The target was a bacterial GatB/YqeY domain-containing protein, with this sequence: MIFDDLKKANIEAMKAHDQNARGVYSVLINKCMLKSVELKTQNASLTDGDTLVLINKTIKELDEEYETYKKAGREEQASVIAYQKGLLEKYLPKLMSEEEIESEITKLDDKSLKNVMIHFKTNFQGKCDMKLVSQVAKKFN

The starting binder was an antibody Fv, with each chain numbered sequentially: VH: QVQLQESGPGLVKPSETLSLTCTVSGSSLSSYLWHWVRQPPGKGLEGLGVIFIIGSTKYNSALMSRVTISKDNSKSQVSLKMSSLTAADTAVYYCARSHIDGREDVWGQGTTVTVSS VL: DIQMTQSPSSLSASLGDRVTISCSASQGISNYLNWYQQKPDGTVKLLIYYASRLQSGVPSRFSGSGSGTDYTLTISSLQPEDIATYYCQQSFRSPLTFGGGTKLEIK

Modelled complex:
Amino acid sequence: MIFDDLKKANIEAMKAHDQNARGVYSVLINKCMLKSVELKTQNASLTDGDTLVLINKTIKELDEEYETYKKAGREEQASVIAYQKGLLEKYLPKLMSEEEIESEITKLDDKSLKNVMIHFKTNFQGKCDMKLVSQVAKKFN
Amino acid sequence: QVQLQESGPGLVKPSETLSLTCTVSGSSLSSYLWHWVRQPPGKGLEGLGVIFIIGSTKYNSALMSRVTISKDNSKSQVSLKMSSLTAADTAVYYCARSHIDGREDVWGQGTTVTVSS
Amino acid sequence: DIQMTQSPSSLSASLGDRVTISCSASQGISNYLNWYQQKPDGTVKLLIYYASRLQSGVPSRFSGSGSGTDYTLTISSLQPEDIATYYCQQSFRSPLTFGGGTKLEIK
């Protein structure tokens, strides 16, 4: 599970005295633990999909913090944020290329934009950029 | 108008864990960074660490194995935990609010912690 | 960690004197240098941030200057209420580090 891999990475960051890595892994581990408690009240367990949602949310927060430090001229702090973002990006699945998206659309009988968007949202959730899917789908319409 | 108030035990035994709480009024936690700083008797100020806006932390390298900083936005509280206490940890402990531009503009009054058998 | 060296460690001056306190960093800190006043009761107050910017509510007799590794706090005309210990502190890189302090006494 990705959550277990994050816990292992945090332990390795502790051993390496990498406080910047420990800092961001700890934030994400805490988010995952809170989500797990929430899911338990619904008789559900944390999945890799849940963890990926939390990773993407944390990356978005890091992007916002990065821009804030850049605007304030805090280049050293911004570079730490970029490092932390890079650590989390390693856990994201490789997103489908334009060519891979085009190949999947080509397999569909109904290539309408509506059907393409539903198909990718249903079958490729978290594996594709829906903006890119939309852009590629326009080639078939 | 912004006030920071440290609280916790005044006397702690060696080898135990220190727990301090900084209660913040008149300010949100989520838009600022929060620091813990201490001052041993007759000595200067020593930064312990910082908690960033997203909740990540960075600590004084000499103390990083023993220090944990956390925050609870719903309680408006920033916390310090320090394990494996010795007499050398006897100090006044302060919390401070920091802006992203790098100024610590509001400090608490400080709370005295004595580590003794 | 960035080491901060502050001088003098103590200073005695007369009312109305111009007082200068020096602070040196072990590396360049790009003007991310703050000055604090600690009163005898232990209260800490920000005076100067970003090397030369005066914090709101601080008297104009306080000023800061410098760049790179070398910074200065100046009190243009010493007042009785300025009895305190003064600290420089870098905010360039976490963790924050402080100078050793300058205890200011009035003759």

The site was mostly helical. Heavy-chain CDR-H2 lay against target Q19, G23, E61 and L62, while heavy-chain I100 in CDR-H3 rested on target T68, Y69 and A72. The light chain met the target loop at G73 and R74, and light-chain R93 formed a salt bridge with target E76. All structures and binding changes described here were computed, not measured.

## Candidate 1: heavy-chain 52 and 101

Heavy-chain F52Y and D101S together were expected to give a much weaker binder. Position 52 in CDR-H2 only grazed target E65, Y69 and Q77, with or without the added hydroxyl. In CDR-H3, S101 gained a backbone hydrogen bond to target R74, and heavy-chain I53 came to rest on target E65. These added contacts did not explain the decline, and the starting design remained the current lead.

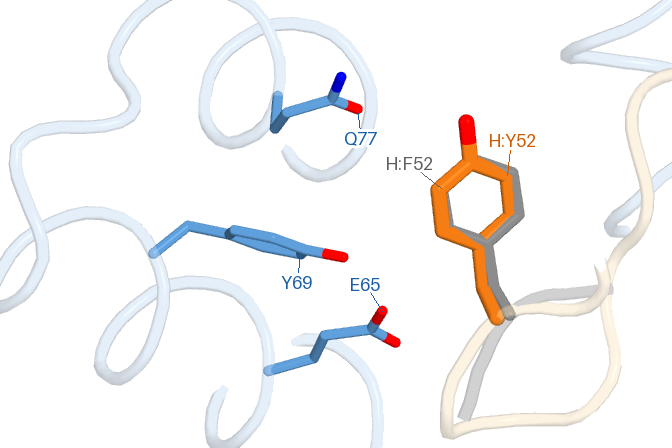
Heavy-chain F52Y beside target E65, Y69 and Q77, with the old side chain gray, the new one orange and target residues blue. Dashes in these pictures mark polar contacts in a single prediction; a bond that most other predictions lack is treated as absent in the text.

## Candidate 2: heavy-chain 100 and 101

Pairing heavy-chain I100V with D101S had a positive predicted effect. Valine, one carbon smaller, gave up target A72 but kept the packing on T68 and Y69 and the backbone hydrogen bond to R74. S101 again made a backbone bond to target R74, which the aspartate had only brushed. A compact hydrophobe beside a small neutral residue may have seated the loop better, though neither swap was tested alone. Both entered the current lead.

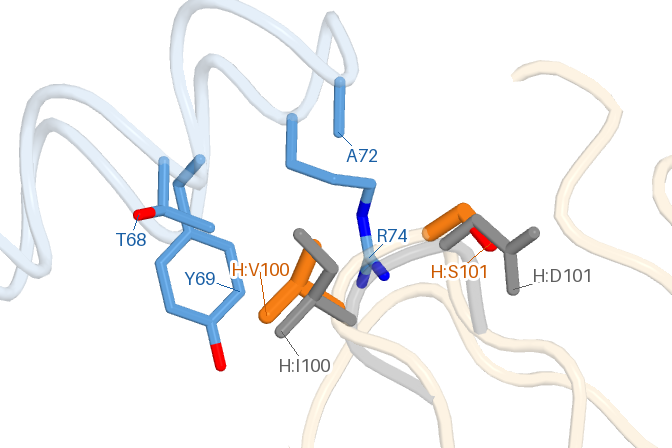
Heavy-chain I100V and D101S with target T68, Y69, A72 and R74.

## Candidate 3: heavy-chain 52

Heavy-chain F52Y, now on its own, was expected to weaken binding. In the current lead, the phenylalanine packed against target Q77. Tyrosine only skimmed that residue, and heavy-chain I54 lost a contact with target E65. The hydroxyl probably added bulk and polarity without finding a partner, which would also help account for the first candidate. F52 stayed.

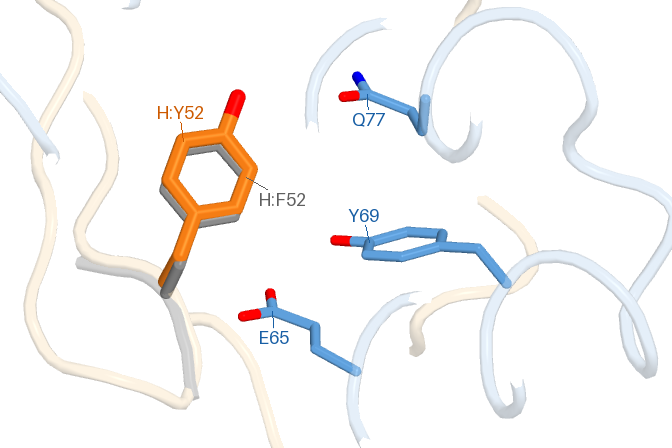
Heavy-chain F52Y near target E65, Y69 and Q77.

## Candidate 4: heavy-chain 100 and light-chain 92

With heavy-chain V100H and light-chain F92Y, the predicted effect was strongly negative. V100 had rested on target T68 and Y69, and F92 in CDR-L3 on target E76, each also making a backbone bond to R74. The variant could not be placed reliably, so its contacts were unknown. A larger, polar histidine may have fitted poorly where valine sat, but either swap could have been responsible. Both were dropped.

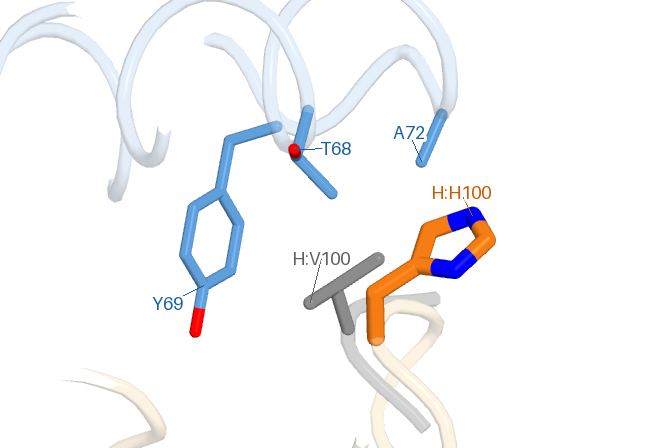
Heavy-chain V100H, laid onto the earlier design's pose, with target T68, Y69 and A72.

## Candidate 5: light-chain 32

Light-chain Y32F left predicted binding essentially unchanged. This CDR-L1 tyrosine had hydrogen-bonded to the backbone of target G73 and packed on R74. Phenylalanine lost the bond and kept the packing, suggesting that the ring mattered more than the hydroxyl. Aromatic faces often sit well against arginine's flat, charged group. The current lead kept its tyrosine.

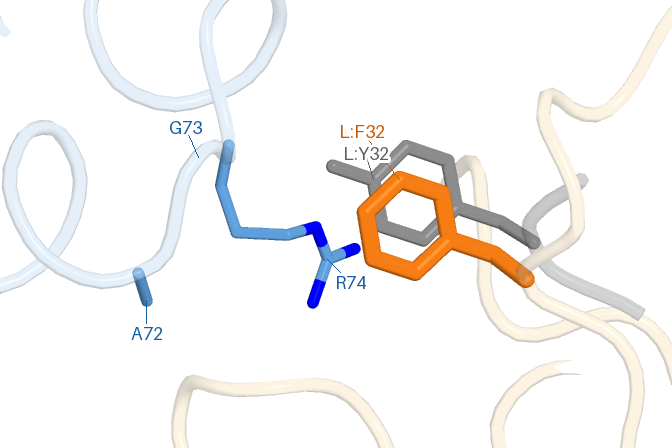
Light-chain Y32F next to target A72, G73 and R74.

## Candidate 6: heavy-chain 102 and light-chain 32

The candidate carrying heavy-chain G102Y and light-chain Y32Q was expected to be a far weaker binder. No dependable model of the complex emerged. Glutamine removed the ring that had lain on target R74, while tyrosine replaced a CDR-H3 glycine at the fringe of that same arginine. Lost packing, crowding or a strained loop were all plausible causes, and neither swap was kept.

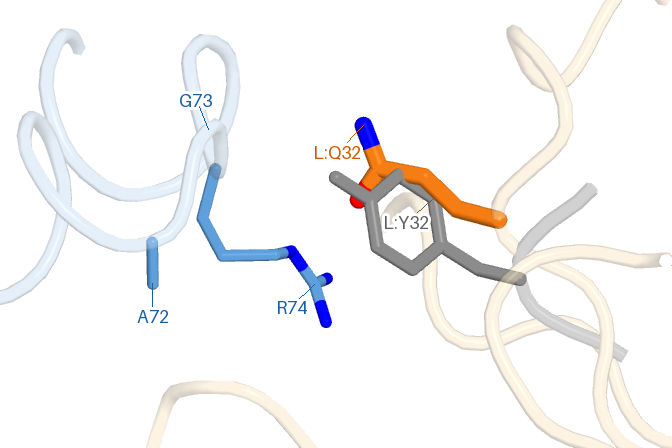
Light-chain Y32Q with target A72, G73 and R74.

## Candidate 7: heavy-chain 102 and light-chain 92

Heavy-chain G102R combined with light-chain F92W also had a strongly negative predicted effect. Again the binding geometry was uncertain. The new arginine could have put positive charge near target R74, and tryptophan enlarged the ring that had packed on target E76. Both candidates that replaced G102 fared badly, hinting that the loop needed glycine's small size or flexibility, although each carried a second swap. The current lead stood.

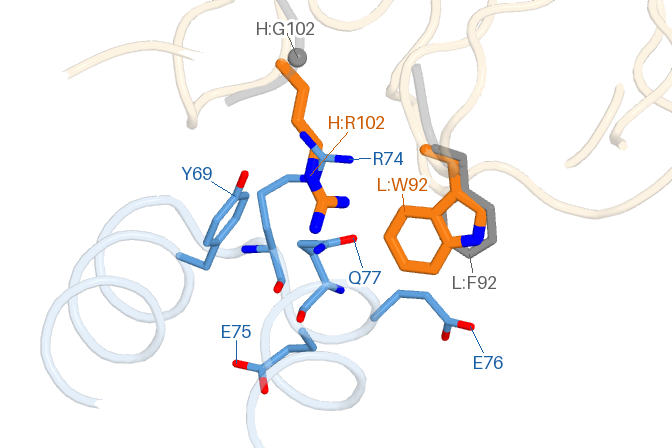
Light-chain F92W and heavy-chain G102R, laid onto the earlier design's pose, with target Y69, R74, E75, E76 and Q77.

## Candidate 8: heavy-chain 57 and light-chain 32

Heavy-chain T57S with light-chain Y32W was expected to be a stronger binder. Position 57 stayed at the margin of target Q19 and G23. Tryptophan gave up the hydrogen bond to target G73 but packed on both G73 and R74, and heavy-chain M64 picked up target H17. The gain came even though heavy-chain S101 and light-chain F92 lost their backbone bonds to target R74, and heavy-chain I54 its contact with E65. The broader ring was a plausible cause, but was never isolated. Both swaps joined the current lead.

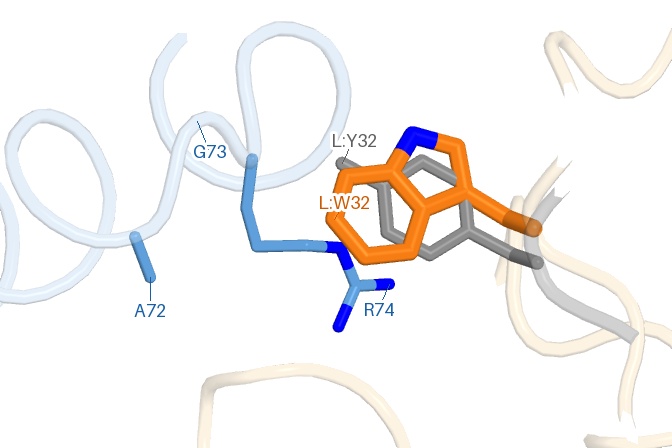
Light-chain Y32W beside target A72, G73 and R74.

## Candidate 9: heavy-chain 52 and 100

Predicted binding fell sharply with heavy-chain F52I and V100A. Isoleucine packed on target E65, whereas the phenylalanine had been modelled against Q77. Alanine kept target Y69 and the backbone bond to R74 but no longer reached T68. Light-chain F92 gained a backbone bond to target Q77, which did not compensate. Shrinking two hydrophobic side chains may have left the interface underfilled, and the pair was discarded.

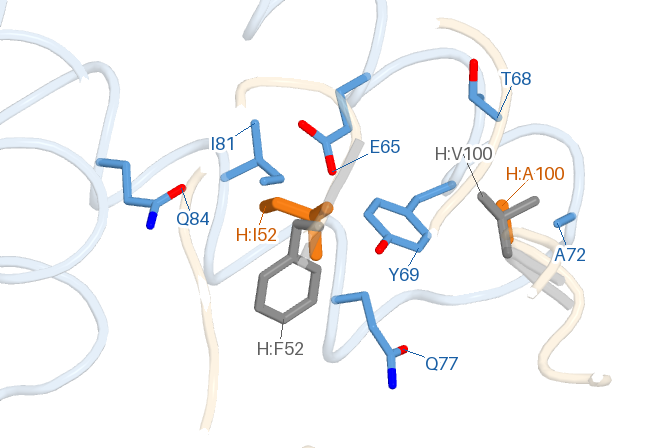
Heavy-chain V100A and F52I among target E65, T68, Y69, A72, Q77, I81 and Q84.

## Candidate 10: heavy-chain 56 and light-chain 32

Heavy-chain S56M plus light-chain W32V gave a much weaker predicted binder. Methionine packed on target G23, as serine had, while valine lost G73 and scarcely reached R74. Heavy-chain M64 also left target H17. Heavy-chain S101 and light-chain F92 regained their backbone bonds to target R74, and light-chain R93 added packing on E76, to no net benefit. Losing the aromatic cover seemed a likely cause, though methionine's bulk could have contributed. Neither swap was retained.

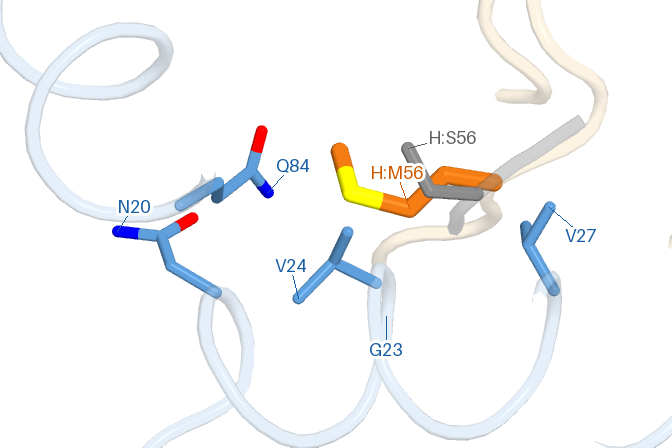
Heavy-chain S56M with target N20, G23, V24, V27 and Q84.

## Candidate 11: heavy-chain 58

For heavy-chain K58F, the predicted effect was positive. This CDR-H2 lysine had packed on target Q19 and hydrogen-bonded to N20. Phenylalanine packed on both, and light-chain F92 gained a backbone bond to target Q77. A rigid ring can lie against flat amide groups, and it probably cost less to bury than a flexible, charged lysine. This swap earned the credit alone and was carried into the current lead.

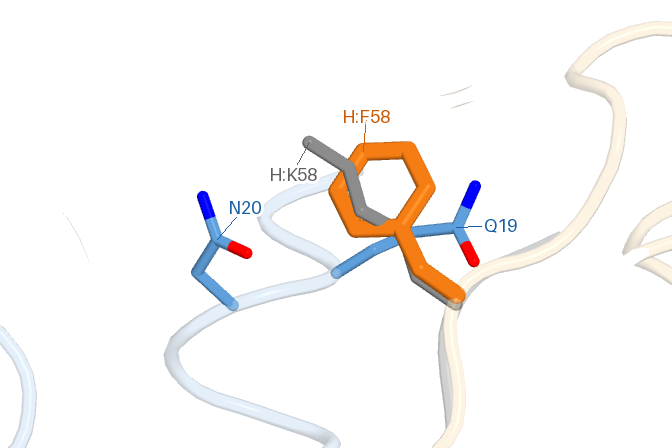
Heavy-chain K58F against target Q19 and N20.

## Candidate 12: heavy-chain 33 and light-chain 91

Introducing heavy-chain L33Y and light-chain S91W was expected to make a weaker binder. In CDR-H1, tyrosine packed on and hydrogen-bonded to target Y69, which leucine had hardly reached. In CDR-L3, tryptophan kept the backbone bond to target R74 and added packing there. The richer contacts did not explain the result, though two larger side chains might have introduced strain. The current lead was unchanged.

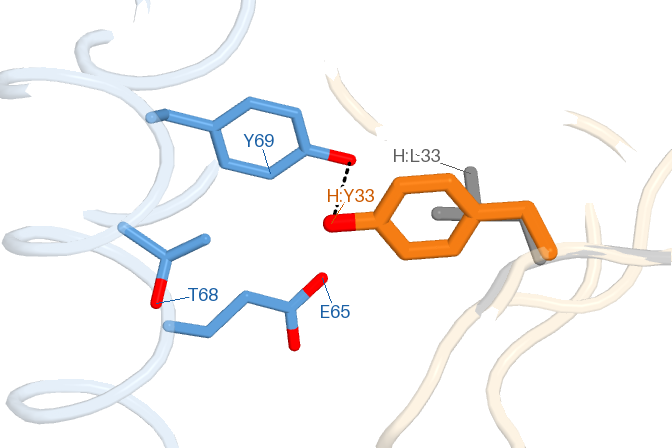
Heavy-chain L33Y near target E65, T68 and Y69.

## Candidate 13: light-chain 92

The predicted effect of light-chain F92I was neutral. Isoleucine still packed on target E76 but lacked the backbone bond to Q77, a residue on which heavy-chain F52 now rested. This position apparently needed no ring, and a medium-sized hydrophobe served about as well. With nothing gained, F92 remained.

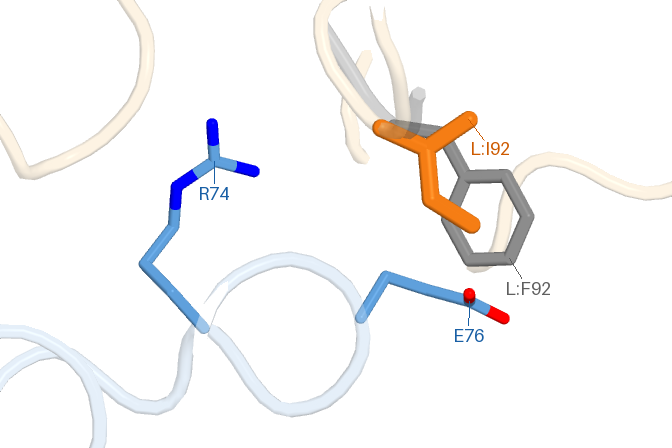
Light-chain F92I with target R74 and E76.

## Candidate 14: heavy-chain 56

Heavy-chain S56P was expected to bind less strongly. Proline kept the packing on target G23 and extended it to V27, so the contacts offered no explanation. Proline restricts the backbone and removes an amide hydrogen, which may have disturbed CDR-H2. Together with the methionine candidate, this suggested that a small, adaptable residue suited the position. Serine stayed.

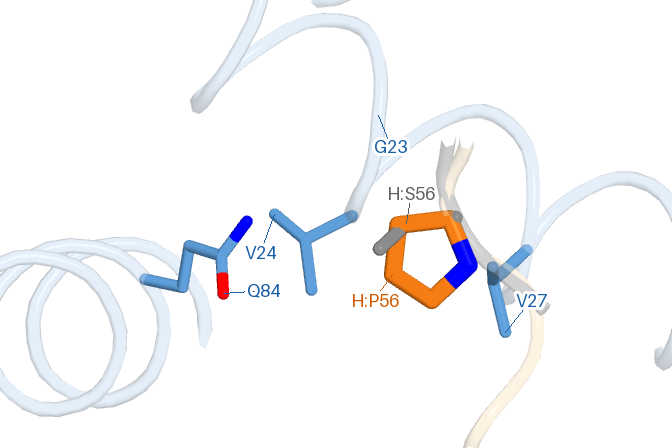
Heavy-chain S56P beside target G23, V24, V27 and Q84.

## Candidate 15: heavy-chain 59 and 101

Heavy-chain Y59D and S101F had a large negative predicted effect, and the complex could not be modelled with confidence. Y59 had bonded to target Q19 through its backbone, which aspartate could in principle also do, though the ring may have supported CDR-H2. S101 had sat just off target A72 and R74, where phenylalanine might not have fitted. The two effects could not be separated, and both swaps were dropped.

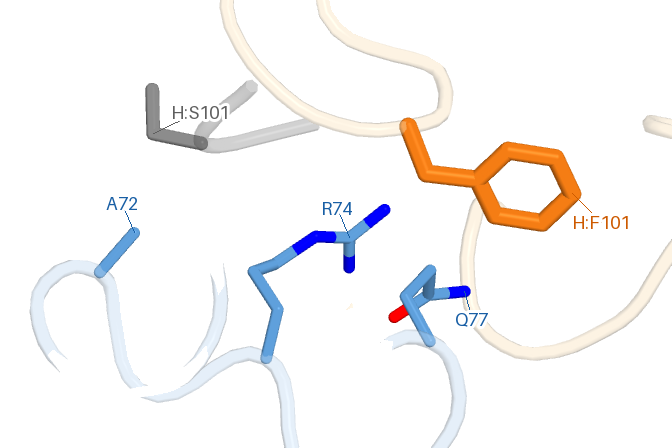
Heavy-chain S101F, laid onto the earlier design's pose, with target A72, R74 and Q77.

## Candidate 16: heavy-chain 54

Heavy-chain I54N was expected to be a far weaker binder. Isoleucine had packed on target E61 and L62. Asparagine left both to pack on and hydrogen-bond with target E65, the binder shifted, and light-chain F92 lost its backbone bond to target Q77. A polar contact seemed a poor substitute for a hydrophobic anchor, and I54 was kept.

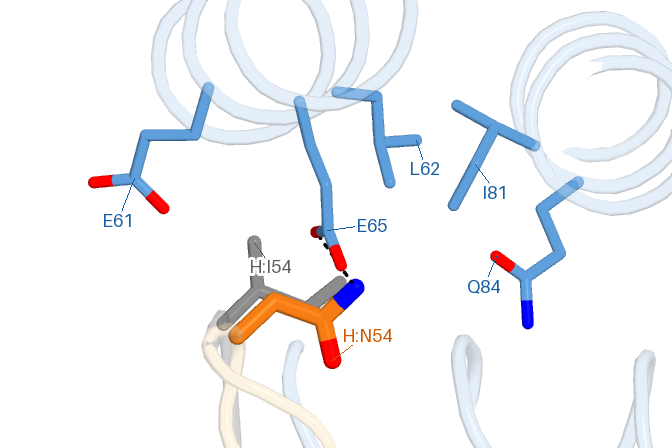
Heavy-chain I54N among target E61, L62, E65, I81 and Q84.

## The resulting design

Candidate 11 was the best overall, with this sequence: VH: QVQLQESGPGLVKPSETLSLTCTVSGSSLSSYLWHWVRQPPGKGLEGLGVIFIIGSSFYNSALMSRVTISKDNSKSQVSLKMSSLTAADTAVYYCARSHVSGREDVWGQGTTVTVSS VL: DIQMTQSPSSLSASLGDRVTISCSASQGISNWLNWYQQKPDGTVKLLIYYASRLQSGVPSRFSGSGSGTDYTLTISSLQPEDIATYYCQQSFRSPLTFGGGTKLEIK

It carried heavy-chain T57S, K58F, I100V and D101S, along with light-chain Y32W. Its interface was modelled with confidence, and it was expected to be a much stronger binder than the starting design.

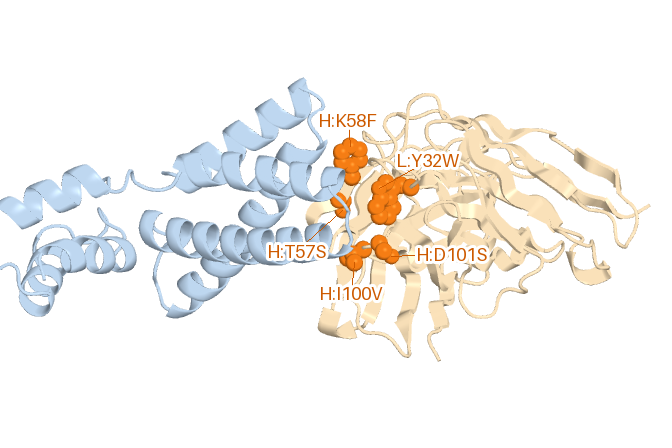
The whole final complex, with the target pale blue, the binder pale orange and side chains that differ from the start shown as orange spheres.

## What this target wants

The predictions favored well-fitted packing over extra hydrogen bonds. The clearest preferences were a hydrophobic heavy-chain I54 on target E61 and L62, and an aromatic heavy-chain F58 on Q19 and N20. Paired swaps also pointed to a compact, branched heavy-chain V100 on target T68 and Y69, and a broad light-chain W32 over G73 and R74.

Around these, the favored design kept heavy-chain F52 and small residues at heavy-chain 56, 101 and 102. Light-chain 92 accepted phenylalanine or isoleucine against target E76. Backbone bonds from heavy-chain Y59 to target Q19, and from heavy-chain V100 and light-chain S91 to target R74, persisted. So did the salt bridge between light-chain R93 and target E76, though its worth was never tested.

The predictions argued against tyrosine at heavy-chain 52, a polar residue at 54 and proline at 56. Less certainly, they disfavored losing the ring at light-chain 32, shrinking heavy-chain 100 to alanine, or crowding the region around target R74 with bulkier CDR-H3 and CDR-L3 side chains.